# Fitting a Helical Minibinder to Inosine-5'-Monophosphate Dehydrogenase

A surface that mixes greasy and charged groups poses a chemical problem: a binder must cover the hydrophobic side chains without stranding the polar ones away from water. This site on inosine-5'-monophosphate dehydrogenase combines a tryptophan- and leucine-bearing helix with polar loops and several basic residues.

Target sequence: MRARNLMTPDPYCVTARTPVSQIMRAMLDKSISAVMVLGDDGKLIGLVSEGDLVRRQDSSHQKKVNHWLALLAEGEALNLEFLHSLQLGEQTAASVMSSPVITVEEDADLAQIADLLLKRGIKRVPVTRDGRLVGVVSRRDILRALLDQES

The binder is a 93-residue protein with three helices.

Starting sequence: SNEEAAQRLIKRLRKLTAKYYKFMKTLKTLEEAQLERKAFMSVMEMVYNRLEKLGSKEALKQHDEILKKVYEFHAEENKRLMKLEEEREKANQ

Structure prediction before any mutation:
């Protein structure tokens, strides 16, 4: 059984500049847990999951952000004004996405896909054909395929 | 001026990115790298938003060029980290 048979075709895509609020609305309205992020050339550059969005609230994440901000501002009065400006812009796919994305070709078999998901600790993997995004395989897609085999 | 402030911010971003690359090369797992990437990319976005408010089209173009190189660096780092993971798995057999 191959990725092209397992996959959910035509996944929802956004751009790197798509605001997080639009992504959250799309997830809720379409009942999907992830969106694909395409670059200007149409290539897959990232993925935003519900987990990516929830983890933004994690204190460990904020500590890392503060570390890089402190280094950016190193010893400059600009530091205070820059820090005050943190709330001025809405986050976009670019800042929350998982990137780069591990993908499989449409010919990948079930065992290869399951091993990849387990080994890398990821919940889903985009499917490509000749470098073009054609679908996504989730753990749920795998369960569905396994159930069908058992009948 | 706004342009001078924007160019100072770009100069600082270039210095930060060099430090970022050096630190990222010390990481040994994909999980560690992904967490740090998301934090750094948040800072990249905050810089973008500030440059946009300053109204510097040249600095926004420079930011896009830096961002492209950061994405390329992340792809190279993924290859390195995947190889390290494979080597650790072989050592455990």
């Amino acid at each position: 059984m191959r990725a092209r048979n397992l996959m959910t075709p035509d996944p929802y895509c956004v751009t790197a500049r798509t605001p997080v609020s639009q992504i959250m609305r799309a997830m809720l309205d379409k009942s999907i847990s992830a969106v694909m992020v395409l670059g200007d050339d149409g290539k897959l550059i990232g993925l935003v999951s519900e987990g990516d969005l929830v983890r933004r609230q994690d204190s460990s994440h904020q500590k890392k952000v503060n570390h890089w901000l402190a280094l950016l501002a190193e010893g400059e009065a600009l530091n205070l004004e820059f820090l005050h400006s943190l709330q001025l812009g809405e986050q976009t796919a670019a800042s929350v996405m998982s990137s780069p994305v591990i993908t499989v070709e449409e010919d990948a078999d079930l065992a290869q896909i399951a091993d990849l998901l387990l080994k890398r600790g990821i919940k889903r993997v985009p499917v490509t054909r000749d470098g073009r995004l054609v679908g996504v395989v989730s753990r749920r897609d795998i369960l569905r395929a396994l159930l069908d085999q058992e009948s | 001026s706004n342009e001078e402030a924007a160019q100072r911010l770009i100069k600082r971003l270039r210095k930060l990115t060099a430090k970022y690359y050096k630190f990222m090369k010390t990481l040994k797992t994909l999980e560690e790298a992904q967490l740090e990437r998301k934090a750094f990319m948040s800072v990249m976005e905050m810089v973008y938003n500030r440059l946009e408010k300053l109204g510097s089209k040249e600095a926004l173009k420079q930011h896009d060029e830096i961002l492209k190189k950061v994405y390329e660096f992340h792809a190279e780092e993924n290859k390195r980290l995947m190889k390290l993971e494979e080597e650790r798995e072989k050592a455990n057999q």

All effects on binding described here are estimated from computed structures, and none has been tested by experiment. Each binder mutant is compared with the baseline, the best design so far, and its mutations are carried forward only if it improves on that baseline.

## The tryptophan helix and its neighboring loops

Consider Glu36 to Ala together with Arg37 to His, both in binder helix 2. Glu36 lies against target Lys64 and Trp68 and hydrogen-bonds to the tryptophan, while Arg37 grazes target Ser99 and Pro100. The pair is predicted to hurt binding severely. No reliable bound structure emerges, so there are no new contacts to interpret, and neither mutation can be blamed alone.

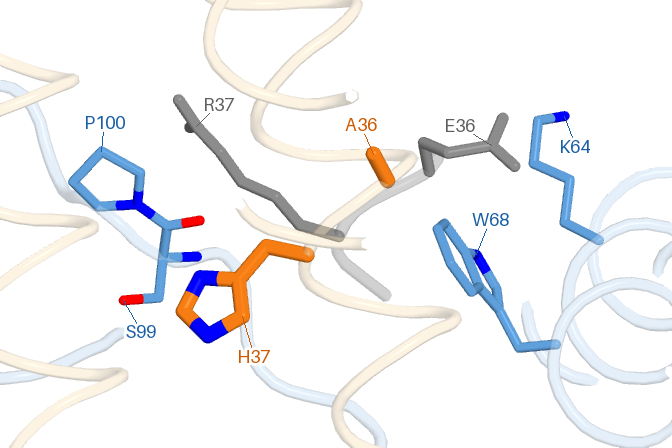
Binder Glu36 to Ala and Arg37 to His beside target Lys64, Trp68, Ser99 and Pro100, with old side chains gray, new ones orange and target residues blue. In every panel, a dashed line is a polar contact in that particular model; some don't hold up in repeat predictions, and the text doesn't count them.

In helix 1, Tyr20 to Phe removes the hydroxyl from a ring resting on target Trp68. Binding is expected to decrease relative to the baseline. Phenylalanine still meets Trp68, and contacts even appear elsewhere. The hydroxyl may help position or solvate the ring, but the contacts do not explain the loss.

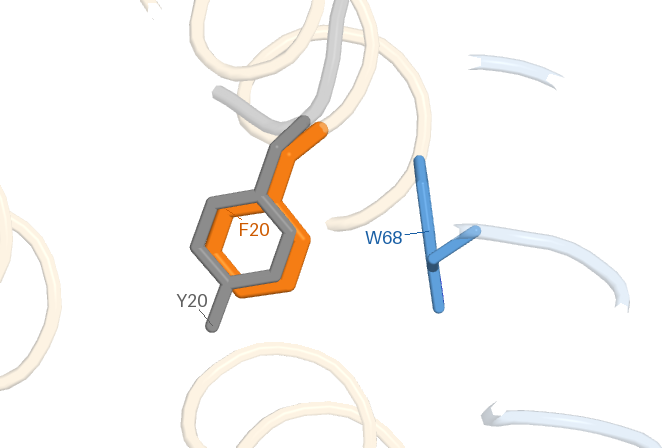
Binder Tyr20 to Phe beside target Trp68.

Leu35 to Phe enlarges a helix 2 residue that only brushes target Lys64. The prediction is that binding remains essentially unchanged. The ring reaches target Ser60 and Lys64, while binder Glu36 trades its hydrogen bond to target Trp68 for a salt bridge with Lys64. These changes plausibly cancel.

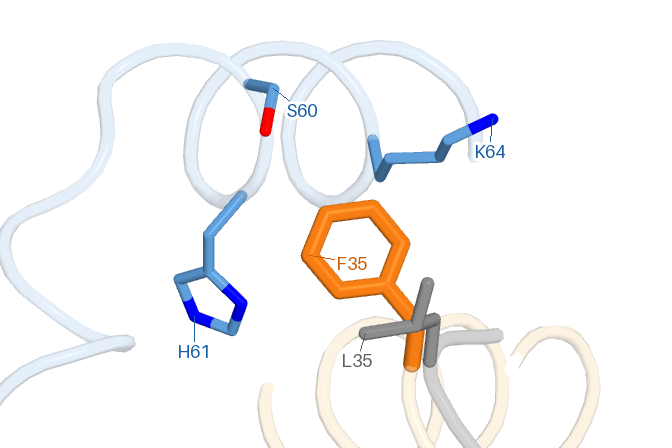
Binder Leu35 to Phe near target Ser60, His61 and Lys64.

Glu45 to Asp shortens a helix 2 acid that nestles against target Gln91, Thr92 and Ser95, hydrogen-bonding to the threonine and serine. Once this mutation is made, the modeled interaction is preserved. Aspartate loses the hydrogen bonds to Ser95 but keeps those to Thr92 and forms a salt bridge with target Arg17. Binder Asn49 also bonds to target Arg17 and the Glu90 backbone, suggesting that one polar network can replace another.

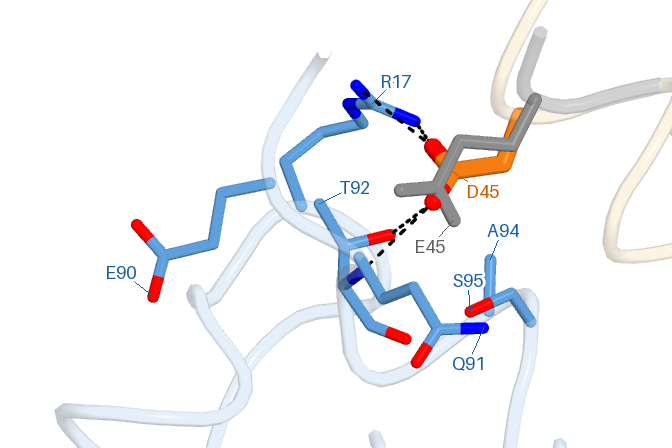
Binder Glu45 to Asp among target Arg17, Glu90, Gln91, Thr92 and Ser95.

Now take Leu13 to Ile, in helix 1, where the leucine makes glancing contact with target Leu72. It is predicted to make little difference to binding. Isoleucine sits more fully against Leu72, but exchanging these hydrophobic isomers apparently offers little advantage.

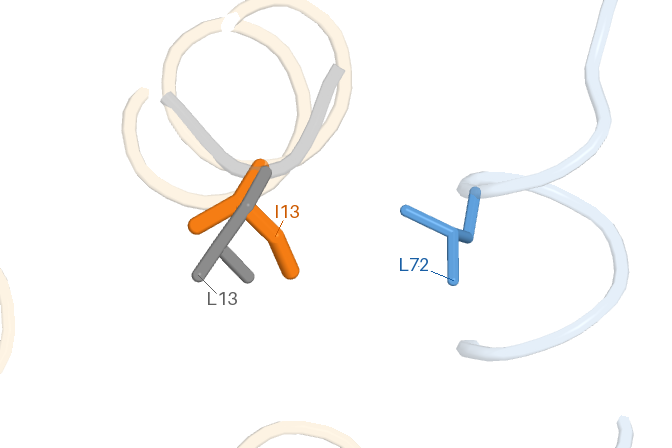
Binder Leu13 to Ile beside target Leu72.

Glu36 to Gln neutralizes the helix 2 side chain that contacts target Lys64 and Trp68. Binding is expected to stay level with the baseline. Glutamine packs less against Trp68 but still hydrogen-bonds to it and touches Lys64. The negative charge therefore seems dispensable, and its removal alone is unlikely to explain the earlier Ala36 and His37 result.

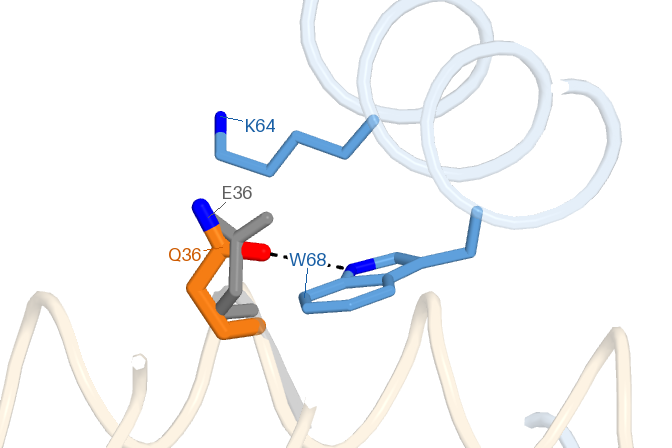
Binder Glu36 to Gln beside target Lys64 and Trp68.

The next mutant combines Tyr20 to Val with Arg50 to Pro. Tyr20 leans on target Trp68, and Arg50, in helix 2, skims target Ser85. The prediction is that the pair weakens binding. Valine still touches Trp68 and proline meets target Leu86, but binder Leu30 and Lys38 lose contact with target Arg120 and Ser98, respectively. Proline lacks a backbone amide hydrogen and may distort the helix, although losing the tyrosine could also account for the decline.

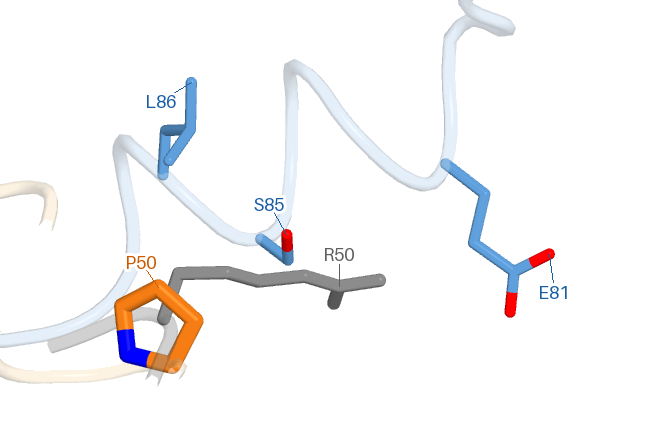
Binder Arg50 to Pro near target Glu81, Ser85 and Leu86.

## Helices 2 and 3 and the target's proline loop

The starting design is still the baseline. Asn78 to Gln adds a methylene group to a helix 3 amide lying against target Pro100. Once it is made, the modeled interaction is strengthened, and this mutant becomes the baseline. Glutamine retains the Pro100 contact. Elsewhere, binder Glu36 gains a salt bridge to target Lys64 and binder Arg50 meets target Phe82, while binder Glu89 loses its bridge to target Lys119. The longer amide may subtly reseat the binder, though no single contact explains the gain.

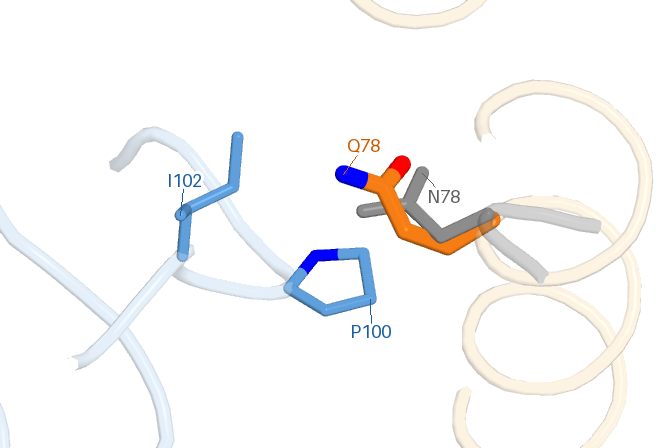
Binder Asn78 to Gln near target Pro100 and Ile102.

Turn to Arg50 to Ala, paired with Met82 to Leu. Arg50 now rests on target Phe82, while Met82, in helix 3, just reaches target Arg120. The pair is predicted to help binding, and both mutations join Gln78 in the baseline. Alanine and leucine make only faint contact with target Leu86 and Arg120, respectively, and binder Glu89 regains its bridge to target Lys119. Both new residues suit helices, so the benefit may be indirect, but their contributions cannot be separated.

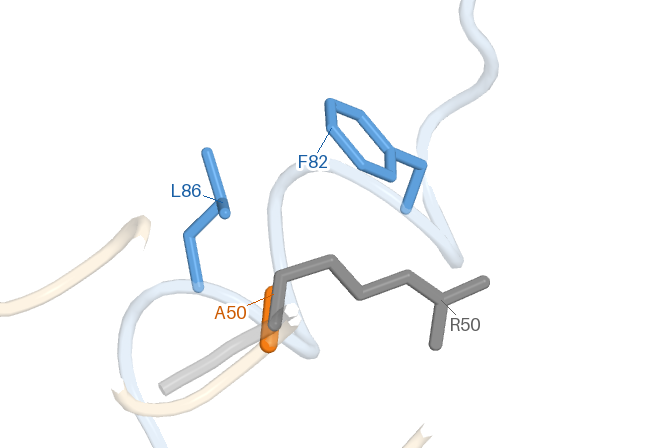
Binder Arg50 to Ala near target Phe82 and Leu86.

Met41 to Tyr places a ring in helix 2, where methionine lightly touches target Ala94 and Ser95. Binding is expected to decrease relative to the baseline. Tyrosine contacts target Ser95 and Ser99 and hydrogen-bonds to the Ser99 backbone, but binder Leu9 and Val43 lose their packing against target Phe82 and Trp68, respectively. Accommodating the ring may cost more in hydrophobic fit than it gains locally.

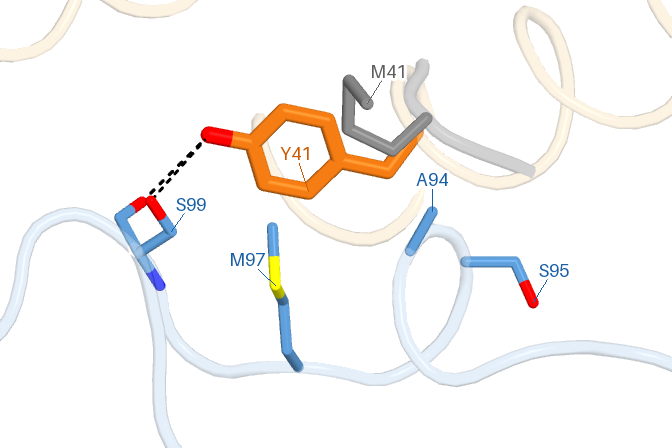
Binder Met41 to Tyr beside target Ala94, Ser95, Met97 and Ser99.

## Helices 1 and 3 along the flanks

Tyr20 to Phe is next combined with Glu85 to Asp. Tyr20 contacts target Trp68, and Glu85, in helix 3, forms a salt bridge with target Arg120. The prediction is that this combination weakens binding. Both contacts survive and so offer no explanation. Because Phe20 alone was unfavorable on an earlier baseline, Asp85 need not be responsible.

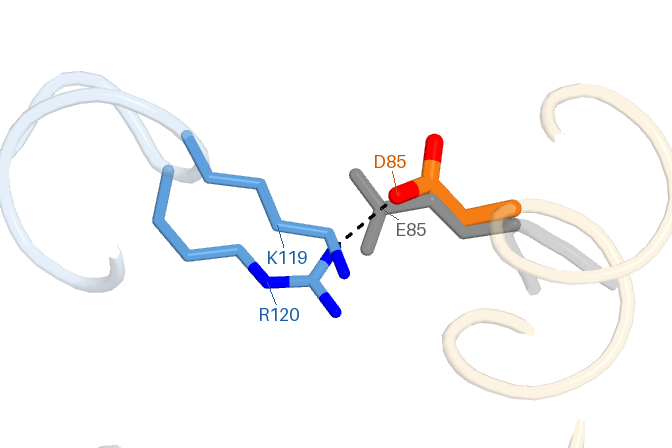
Binder Glu85 to Asp near target Lys119 and Arg120.

Arg12 to Ala truncates a helix 1 residue that hydrogen-bonds to the target backbone at Leu72 and Glu74 and forms a salt bridge with target Glu76. With this mutation made, the modeled interaction is about as strong as before. Alanine offers only packing against Leu72 and Glu76, but binder Arg8 now bonds to the target backbone at Glu76 and Ala77, and binder Lys11 touches Glu76. These neighbors probably compensate.

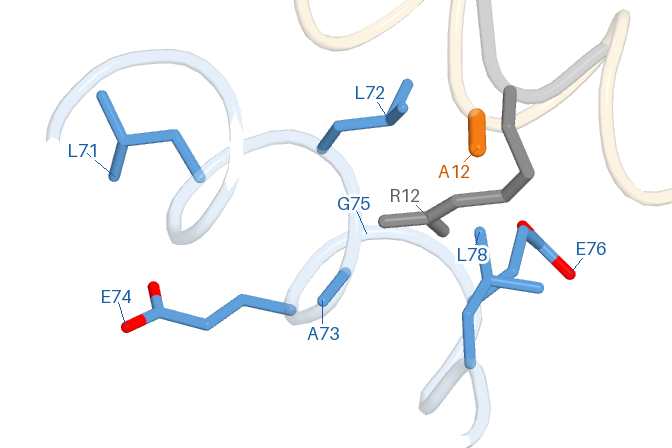
Binder Arg12 to Ala near target Leu72, Glu74 and Glu76.

Consider Gln78 to Met, which replaces the helix 3 amide beside target Pro100 with a thioether. It is predicted to hurt binding greatly. Methionine still touches Pro100, while binder Arg37 shifts from that proline toward target Met97 and Ser99. Since glutamine and methionine are similar in length, the amide's polarity may be what keeps this region favorably arranged.

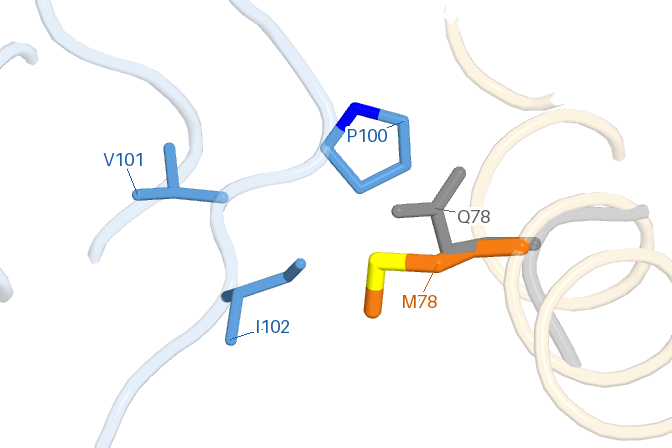
Binder Gln78 to Met beside target Pro100, Val101 and Ile102.

Another mutant couples Gln78 to Met with Glu89 to Ile, altering both the neighbor of target Pro100 and a helix 3 acid paired with target Lys119. Binding is expected to fall far below the baseline. Methionine keeps its contact, but binder Arg37 and His74 slip off Pro100, and isoleucine finds no lasting partner. Met78 alone produced a large decline, so the cost of the lost salt bridge is unclear.

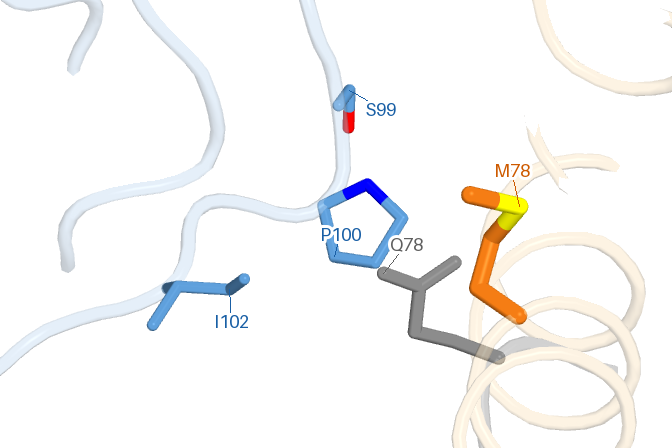
Binder Gln78 to Met near target Ser99, Pro100 and Ile102.

Arg12 to Gln puts a neutral amide where arginine engages the target backbone and Glu76. The prediction is that this leaves binding about the same. Glutamine gives up the salt bridge, retains the backbone hydrogen bonds to target Leu72 and Glu74, and touches target Leu78. Together with the alanine mutant, this suggests that position 12 does not require a charge.

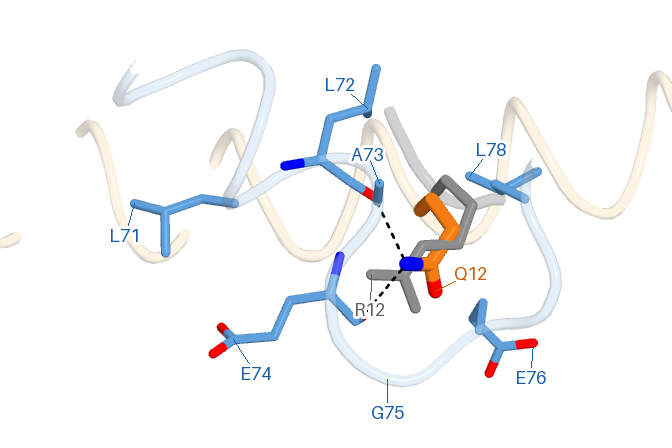
Binder Arg12 to Gln near target Leu72, Glu74, Glu76 and Leu78.

Glu86 to Asp shortens a helix 3 acid that has no persistent contact with the target. Once it is made, the modeled interaction is strengthened, and the mutation is kept. Aspartate forms salt bridges with target Lys119 and Arg120. Binder Leu82 also settles against Arg120, and binder Lys38 hydrogen-bonds to target Ser98. The shorter, less flexible side chain probably holds its carboxylate better placed for the basic pair.

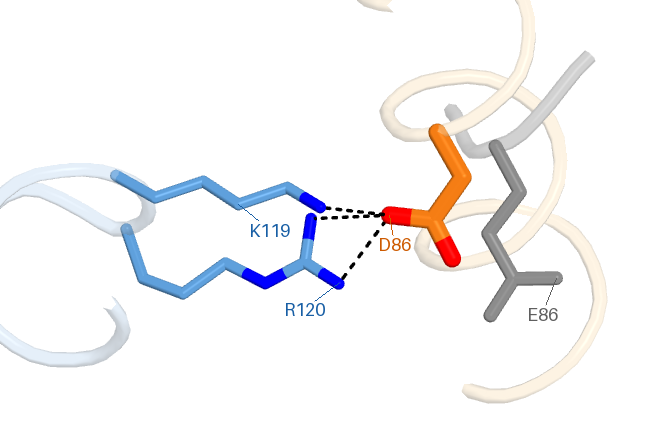
Binder Glu86 to Asp beside target Lys119 and Arg120.

## The interface as a whole

The best design carries Arg50 to Ala, Asn78 to Gln, Met82 to Leu and Glu86 to Asp. Its interface is modeled with confidence, and it is predicted to bind far better than the starting design.

Final sequence: SNEEAAQRLIKRLRKLTAKYYKFMKTLKTLEEAQLERKAFMSVMEMVYNALEKLGSKEALKQHDEILKKVYEFHAEEQKRLLKLEDEREKANQ

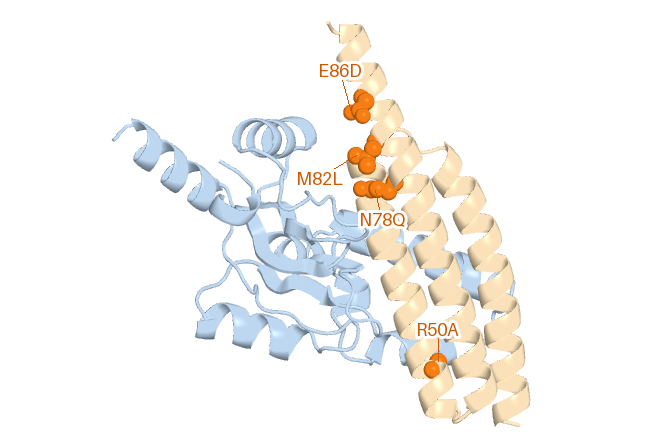
The final complex, with the target pale blue, the binder pale orange and side chains that differ from the start shown as orange spheres.

The predictions favor a hydrophobic face over target Trp68 and the nearby leucines, built from binder Leu9, Leu16, Tyr20, Phe23, Phe40, Val43 and Met46. Beside it, binder positions 36 and 45 suit hydrogen-bonding side chains: Glu or Gln at 36, and Glu or Asp at 45. Binder Lys19 and Lys38 pair with target Glu74 and Asp52, whereas binder position 12 is tolerant despite its polar contacts.

Along helix 3, the predictions favor Gln78 against target Pro100 and an acidic cluster of Glu85, Asp86 and Glu89 facing target Lys119 and Arg120. Binder Ala50 and Leu82 are supported only as a pair. The binder substitutions they disfavor are Met78, Tyr41 and Phe20, along with the combinations of Ala36 with His37 and Val20 with Pro50. At this site, the predictions reward suitable length and polarity more than added bulk.